# Nanobody variants against an archaeal RNase H type-1 domain-containing protein

Target, an RNase H type-1 domain-containing protein from Archaea (possibly a single domain of it): MEHTLFFNGNQKRISWLIQSNDSTEEQERDHTYKYLGKVTNEQSKYIALHVGIFWSIGRFIIKNEDTVNVMLDSKSMYKHLTEDIENSDEFIEKRTWYLKKLITQRKLNIKYHLIEPKDDLATKLL

Starting nanobody, numbered sequentially along the chain: QWQLVESGGGLVQAGGSLRLSCTASGRTFDGYYIGWYRQTAGNEREWVAFILGSGFTNYADSVKGRFTISRDNAKNTVYLQMNSLKPEDTAVYYCARLKSSERTSRSYQYWGQGTPVTVSS

Predicted structure:
Amino acid sequence: MEHTLFFNGNQKRISWLIQSNDSTEEQERDHTYKYLGKVTNEQSKYIALHVGIFWSIGRFIIKNEDTVNVMLDSKSMYKHLTEDIENSDEFIEKRTWYLKKLITQRKLNIKYHLIEPKDDLATKLL
Amino acid sequence: QWQLVESGGGLVQAGGSLRLSCTASGRTFDGYYIGWYRQTAGNEREWVAFILGSGFTNYADSVKGRFTISRDNAKNTVYLQMNSLKPEDTAVYYCARLKSSERTSRSYQYWGQGTPVTVSS
């Protein structure tokens, strides 16, 4: 099955929207005490991506071996995730490690796409 | 409220082409997600392609390289050009606008009535 995931985050909240065939799910949450006001917008986007995929698996939306089209509104995030380079931000590297572990464990086929920020459907949920 | 009207379906031989149209009434396409979906009898709707406000497009693997989605904002219309059609492309084709809720975890899609496509072998 093929899915499309939009996600975004700021210092206060994360959000995501997952489209599967004729169904759509939207979610948002405030950052917990651990992160609220303590993460950058870019760091928050990595949290949102990881949580969005994890939540979608836990809700039985994404199943093993599914394809997920991940919509990225950040050019630096796109380069980081597609060019197999390290990010100098230790927080981002650790989150990316957990994300990649989850992708591998579930045998997900992830396709990253760079989109304009105005095309990110999850931003309205913040 | 939006109304979406699909057109351009019909009967075509395998290997042939069709161009589907999706026209909105009541409001313009204003930079949202517009997608094409299809449904065969007894099955769930299957995503085919989408176009975003900036013109970004994406396609299901089963149609990539054969189908092209495009937009004409002046005519308030989104098109699906279907080439190299196969019998398995036989379905009712729907266009949809994805609407994101501002304050809830819900999102709604606005659907057209559908346009039937039959690809004979």
């Amino acid at each position: 099955m093929e899915h499309t995931l939009f996600f975004n985050g700021n210092q206060k909240r994360i959000s995501w929207l997952i489209q599967s065939n004729d169904s759509t799910e939207e979610q948002e949450r405030d950052h917990t005490y651990k992160y609220l006001g303590k993460v950058t917008n870019e760091q928050s986007k990595y949290i949102a991506l990881h949580v969005g995929i994890f939540w979608s698996i836990g809700r039985f939306i994404i199943k093993n071996e599914d394809t997920v089209n991940v919509m990225l509104d950040s050019k630096s995030m796109y380069k980081h995730l597609t060019e197999d380079i390290e990010n100098s931000d230790e927080f981002i590297e650790k989150r990316t490690w957990y994300l990649k572990k989850l992708i591998t464990q579930r045998k997900l086929n992830i396709k990253y796409h760079l989109i304009e920020p105005k095309d990110d459907l999850a931003t309205k949920l913040l | 409220q939006w109304q979406l009207v699909e057109s351009g379906g019909g009967l075509v031989q395998a290997g042939g082409s069709l161009r589907l149209s999706c026209t909105a009434s009541g409001r313009t396409f204003d930079g949202y997600y517009i997608g094409w979906y299809r449904q065969t009898a007894g099955n769930e709707r299957e995503w085919v392609a989408f176009i975003l406000g900036s013109g970004f497009t994406n396609y299901a693997d089963s149609v990539k390289g054969r189908f092209t989605i495009s937009r004409d904002n002046a005519k308030n219309t989104v098109y699906l050009q279907m080439n190299s059609l196969k019998p398995e492309d036989t379905a009712v084709y729907y266009c949809a606008r994805l609407k994101s809720s501002e304050r809830t975890s819900r999102s709604y899609q606005y659907w057209g009535q559908g346009t039937p496509v039959t690809v004979s072998s």

All structures and binding outcomes here are computed predictions, not measurements.

## 1. Y32P

Y32P, in CDR1, is predicted to boost binding greatly over the starting design. Tyr32 has no consistent contact with the target, whereas Pro32 rests against target Leu121. Elsewhere, binder Tyr33, Ser100 and Arg106 gain contacts with target Gln19, Lys124 and Glu26, respectively, while binder Gln109 loses its hydrogen bond to Gln19. Proline restricts the backbone, so it may hold CDR1 in a shape that also seats its neighbours better. This variant becomes the parent.

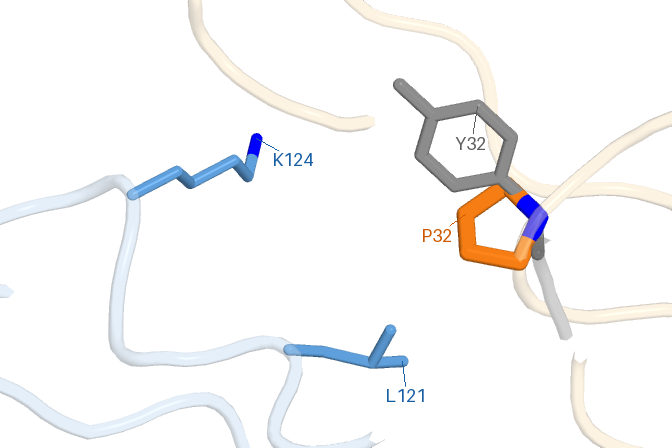
Y32P near target Leu121 and Lys124, with the old side chain in gray, the new one in orange and target residues in blue. These views use one predicted model apiece and draw its polar contacts as dashes; the text counts only contacts that most of the models share.

## 2. Y33T

With Y33T, at the next CDR1 position, predicted binding is much weaker. Tyr33 lies against target Gln19 and Leu121, but Thr33 only grazes Leu121. Binder Leu98 shifts from target Thr24 to Leu121, and the contacts just gained by Pro32 and Ser100 disappear. Threonine is probably too short to span the surface that the ring covers. Tyr33 stays.

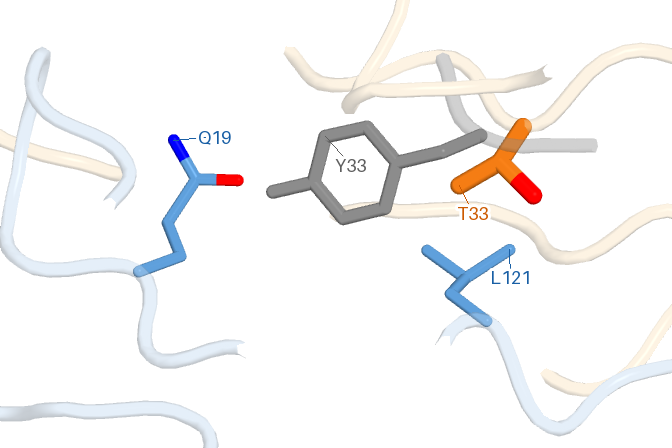
Y33T beside target Gln19 and Leu121.

## 3. F50Y

The CDR2 mutation F50Y gives a far poorer predicted binder. Both rings sit against target Thr4 and Met71, so the contacts do not explain the drop. One possibility is that the added hydroxyl is buried without a hydrogen-bond partner. The parent keeps Phe50.

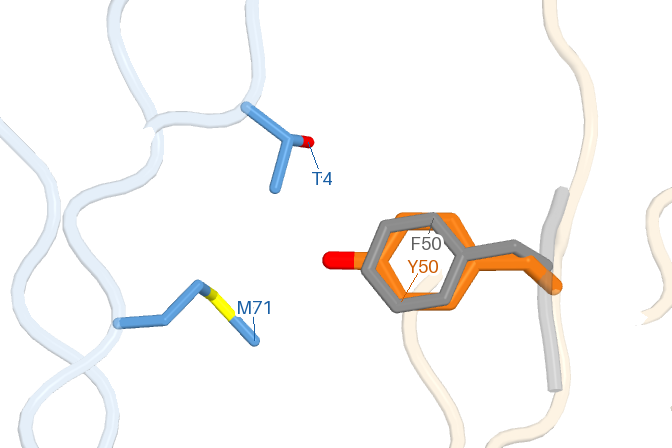
F50Y with target Thr4 and Met71.

## 4. S100Y

With S100Y, in CDR3, the modelled interface improves. Ser100 offers only a hydrogen bond to target Lys124. Tyr100 bonds to that residue's backbone and lies against both Lys124 and Leu125 in the target's helix. Binder Gly53 also gains a backbone hydrogen bond to target Asp119, while binder Arg106 loses one to the backbone of target Glu26. The benefit plausibly comes from the longer side chain covering more of the helix. S100Y is carried forward.

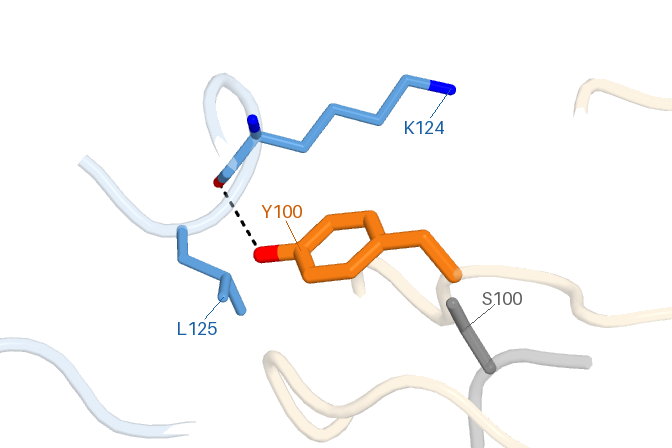
S100Y next to target Lys124 and Leu125.

## 5. Y100D

Y100D, at the same position, is predicted to diminish binding. Asp100 gives up the tyrosine's contacts with target Lys124 and Leu125 and forms no lasting ones of its own. Among other shifts, binder Arg106 loses its salt bridge to target Glu28. Although aspartate could in principle pair with the lysine, it seems too short and too strongly hydrated to settle on this surface. Tyr100 remains.

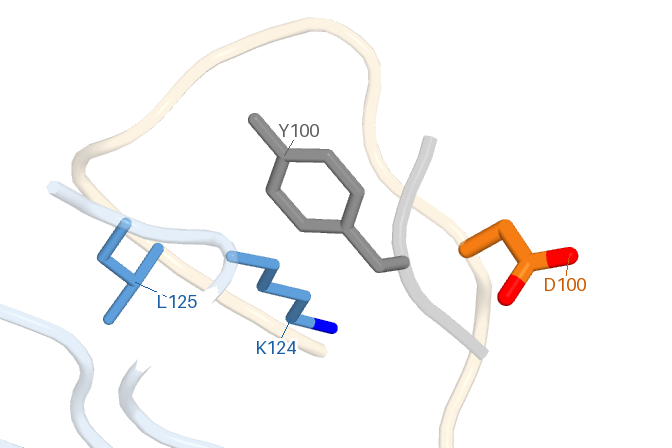
Y100D next to target Lys124 and Leu125.

## 6. F56Y

F56Y, in CDR2, leaves predicted binding about the same. Tyr56 keeps the phenylalanine's packing against target Met71, His113 and Ile115 and adds a hydrogen bond to His113, while binder Arg106 loses contact with target Glu26. The shared ring appears to do the work, and the new bond may only repay the cost of taking the hydroxyl out of water. The parent retains Phe56.

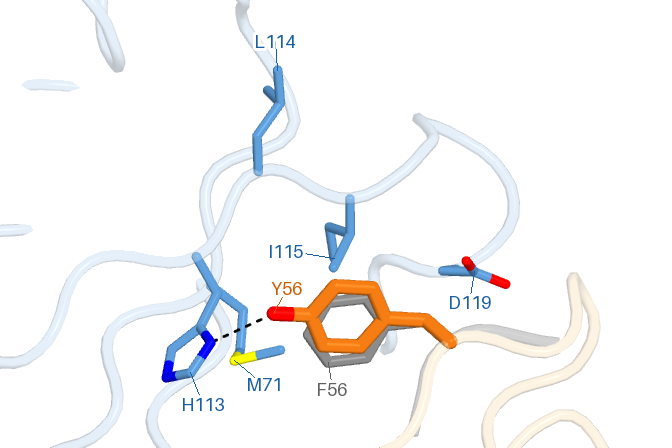
F56Y among target Met71, His113, Leu114, Ile115 and Asp119.

## 7. L52K

The CDR2 variant L52K is far inferior by the score. Leu52 nestles against target Phe6 and Asp119. With lysine, the nanobody cannot be placed reliably, so there are no new contacts to interpret. A charge beside Phe6 may cost more than any pairing with Asp119 returns. Leu52 is kept.

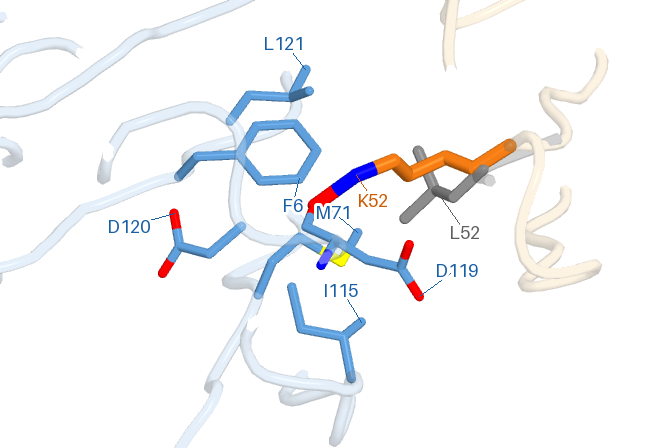
L52K with target Phe6, Met71, Ile115, Asp119, Asp120 and Leu121.

## 8. L52Y

L52Y makes predicted binding much weaker. Again no dependable binding pose emerges to compare with leucine's fit against target Phe6 and Asp119. Tyrosine is uncharged, which suggests that shape matters here too: a large, flat ring may not fit where a compact, branched chain does. The parent is unchanged.

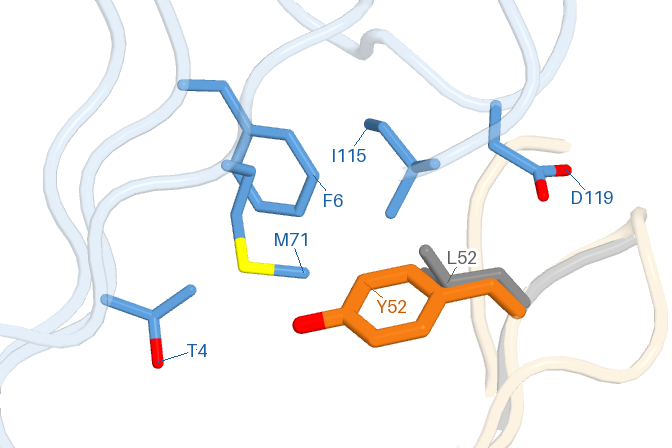
L52Y laid onto the parent's pose, with target Thr4, Phe6, Met71, Ile115 and Asp119.

## 9. S54E

With S54E, also in CDR2, the modelled interface deteriorates sharply. Ser54 hydrogen-bonds to target Asp119 through both backbone and side chain, whereas Glu54 holds no stable contact. Binder Gly53 loses its bond to Asp119 as well, though binder Tyr37 gains one to target Gln19. Glutamate is probably too long for this close arrangement, and repulsion from Asp119 may add to the cost. Ser54 stays.

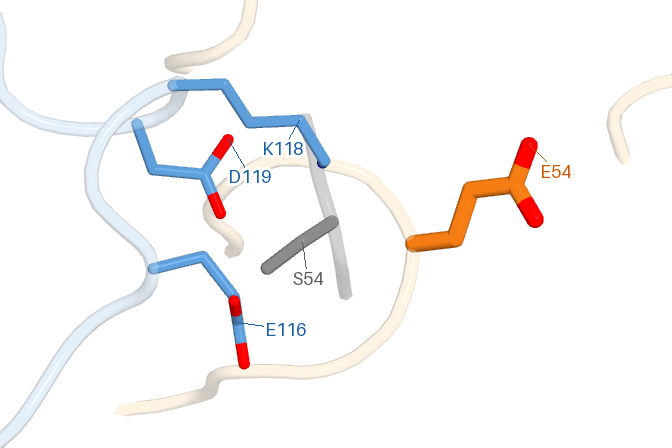
S54E near target Glu116, Lys118 and Asp119.

## 10. Y100Q

Back in CDR3, Y100Q is roughly level with the parent by the score. Where Tyr100 engages target Lys124 and Leu125, Gln100 lies against Leu121 and Lys124 and hydrogen-bonds to the Leu121 backbone. Binder Ser105 also picks up contacts with Lys124. Taken with serine and aspartate, this suggests that the position needs a neutral side chain with some reach, not necessarily a ring. Tyr100 is retained.

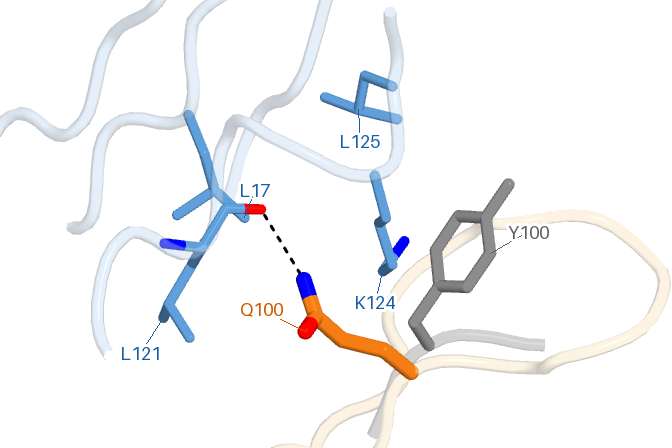
Y100Q with target Leu17, Leu121, Lys124 and Leu125.

## 11. F56L

F56L yields a much poorer predicted binder. Phe56 covers target Met71, His113 and Ile115, while Leu56 merely brushes Leu114 and Ile115. Binder Gly53 loses its bond to target Asp119, and the hydrogen bond to target Gln19 passes from binder Tyr33 to Tyr37. Hydrophobicity alone seems insufficient on these strands, which apparently call for a broad aromatic face. Phe56 remains.

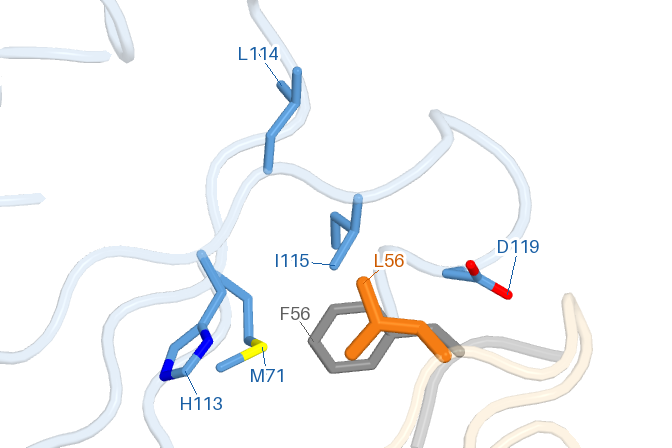
F56L among target Met71, His113, Leu114, Ile115 and Asp119.

## 12. S54R

S54R is predicted to diminish binding greatly. Arg54 keeps the backbone hydrogen bond to target Asp119 and leans on Glu116 and Asp119. However, it loses serine's side-chain bond, forms no salt bridge and brings its positive charge close to target Lys118. Since long side chains of either charge fare badly, the small size and hydroxyl of serine are probably what count. The parent keeps Ser54.

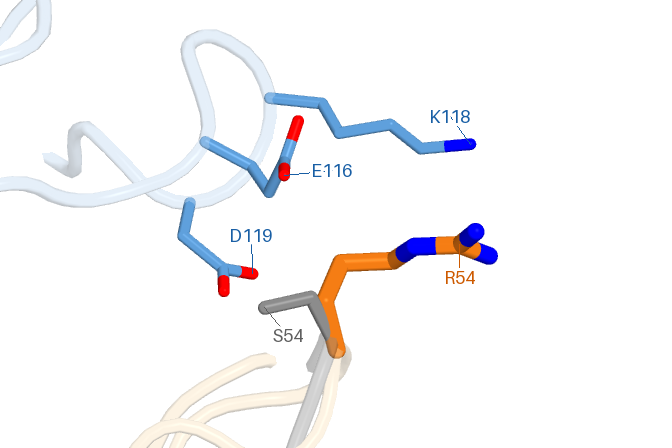
S54R near target Glu116, Lys118 and Asp119.

## 13. S54W

By the score, S54W is far inferior to the parent. Ser54 anchors the loop on target Asp119, but the tryptophan variant has no trustworthy modelled placement. A bulky neutral residue thus does badly too, consistent with limited room at this position. The mutation is dropped.

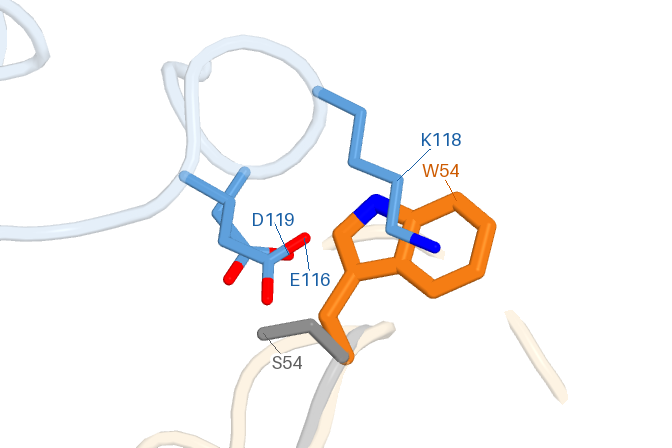
S54W laid onto the parent's pose, near target Glu116, Lys118 and Asp119.

## 14. K99D

With K99D, in CDR3, predicted binding is stronger. Neither Lys99 nor Asp99 touches the target consistently, and the only gain is a salt bridge between binder framework residue Arg45 and target Asp22. Local contacts therefore do not explain the result. The charge reversal may act indirectly, through loop shape or overall electrostatics. This variant becomes the parent.

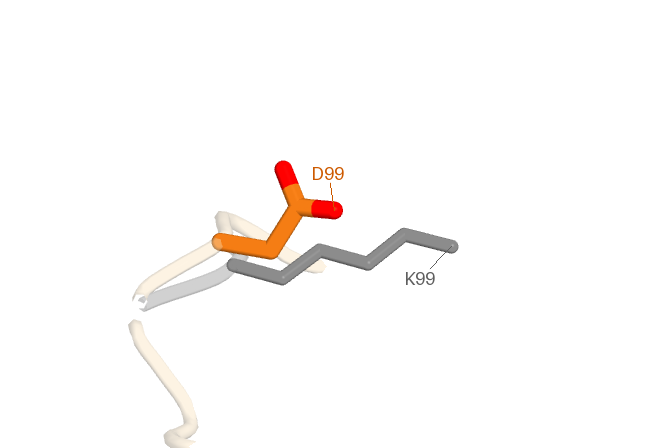
K99D, with no target residue close enough to be drawn.

## 15. S107M

S107M, further along CDR3, makes little difference to predicted binding. Ser107 hydrogen-bonds to target Glu26 through backbone and side chain. Met107 keeps the backbone bond and packs against target Leu17, Glu26 and Leu125, and binder Tyr100 also gains contact with Leu125. The added nonpolar contact may simply offset the lost polar one. Ser107 stays.

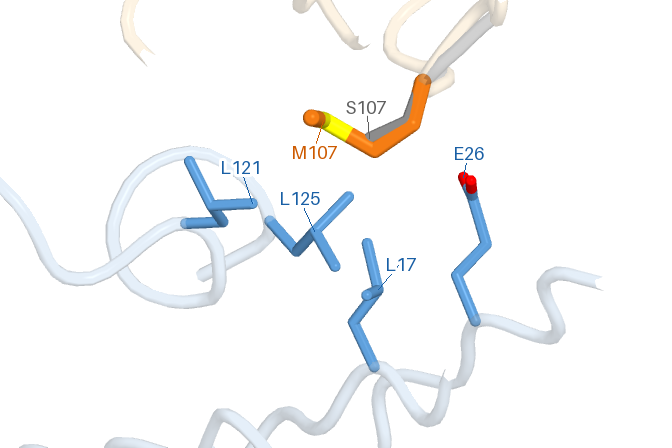
S107M with target Leu17, Glu26, Leu121 and Leu125.

## 16. L52N

L52N produces a far poorer predicted binder. Leucine's packing against target Phe6 and Asp119 gives way to a complex too uncertain to read. Asparagine is close to leucine in size but polar, so together with lysine and tyrosine it points to a need for both moderate size and nonpolar character. Leu52 remains.

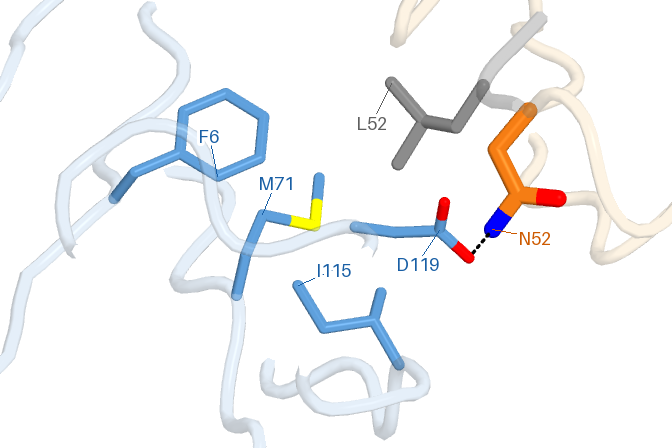
L52N with target Phe6, Met71, Ile115 and Asp119.

## 17. F56D

Predicted binding is much weaker with F56D. The ring that covers target Met71, His113 and Ile115 is gone, and no reliable docking is found. A short, charged side chain is presumably a poor match for this largely nonpolar patch, where only the aromatic residues hold up among those tried. The parent stands.

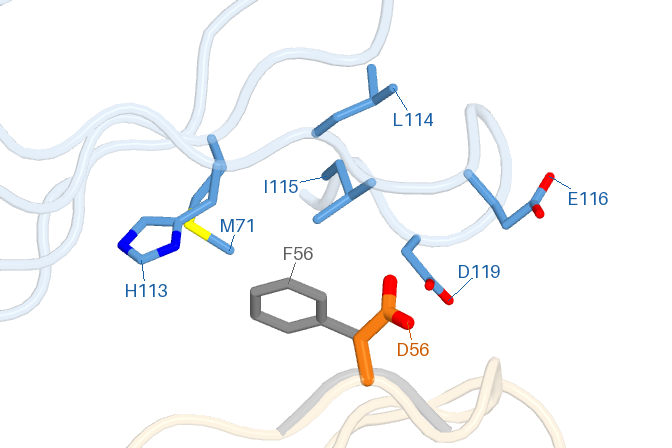
F56D laid onto the parent's pose, with target Met71, His113, Leu114, Ile115, Glu116 and Asp119.

## Final design

The best design of the series is Y32P/S100Y/K99D, a far better predicted binder than the start, with a confidently modelled interface.

Final sequence: QWQLVESGGGLVQAGGSLRLSCTASGRTFDGPYIGWYRQTAGNEREWVAFILGSGFTNYADSVKGRFTISRDNAKNTVYLQMNSLKPEDTAVYYCARLDYSERTSRSYQYWGQGTPVTVSS

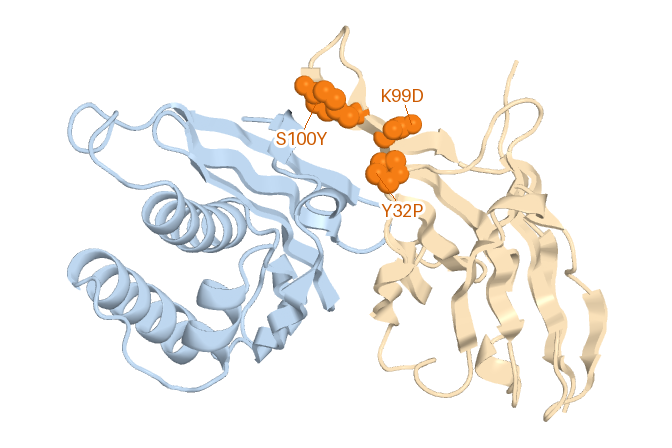
The whole final complex, with the target in pale blue, the binder in pale orange and side chains that differ from the start as orange spheres.

## What this target wants from a binder

The predictions favor a closely fitted CDR2. They prefer Phe50 against target Thr4 and Met71, a medium-sized nonpolar Leu52 against target Phe6, and a small Ser54 that joins the Gly53 backbone in hydrogen-bonding to target Asp119. Position 56 does best with an aromatic ring, phenylalanine or tyrosine, over target Met71, His113 and Ile115.

In CDR1, they favor Pro32 and Tyr33 around target Leu121. In CDR3, they favor a long, neutral, hydrogen-bonding residue at 100, tyrosine or glutamine, beside target Lys124, and aspartate over lysine at 99. Position 107 accepts serine or methionine, both with a backbone bond to target Glu26. Binder framework residues Tyr37, Arg45, Trp47 and Trp111 also meet the target's Asn21–Asp22 loop, though no variant tests them.

The predictions disfavor threonine at 33, an added hydroxyl at 50, charged, polar or bulky replacements at 52, large side chains at 54, loss of the ring at 56 and aspartate at 100. An opposite charge nearby on the target is not enough to justify a charged mutation: at 52, 54 and 100, a neutral side chain that fits gives stronger predicted binding.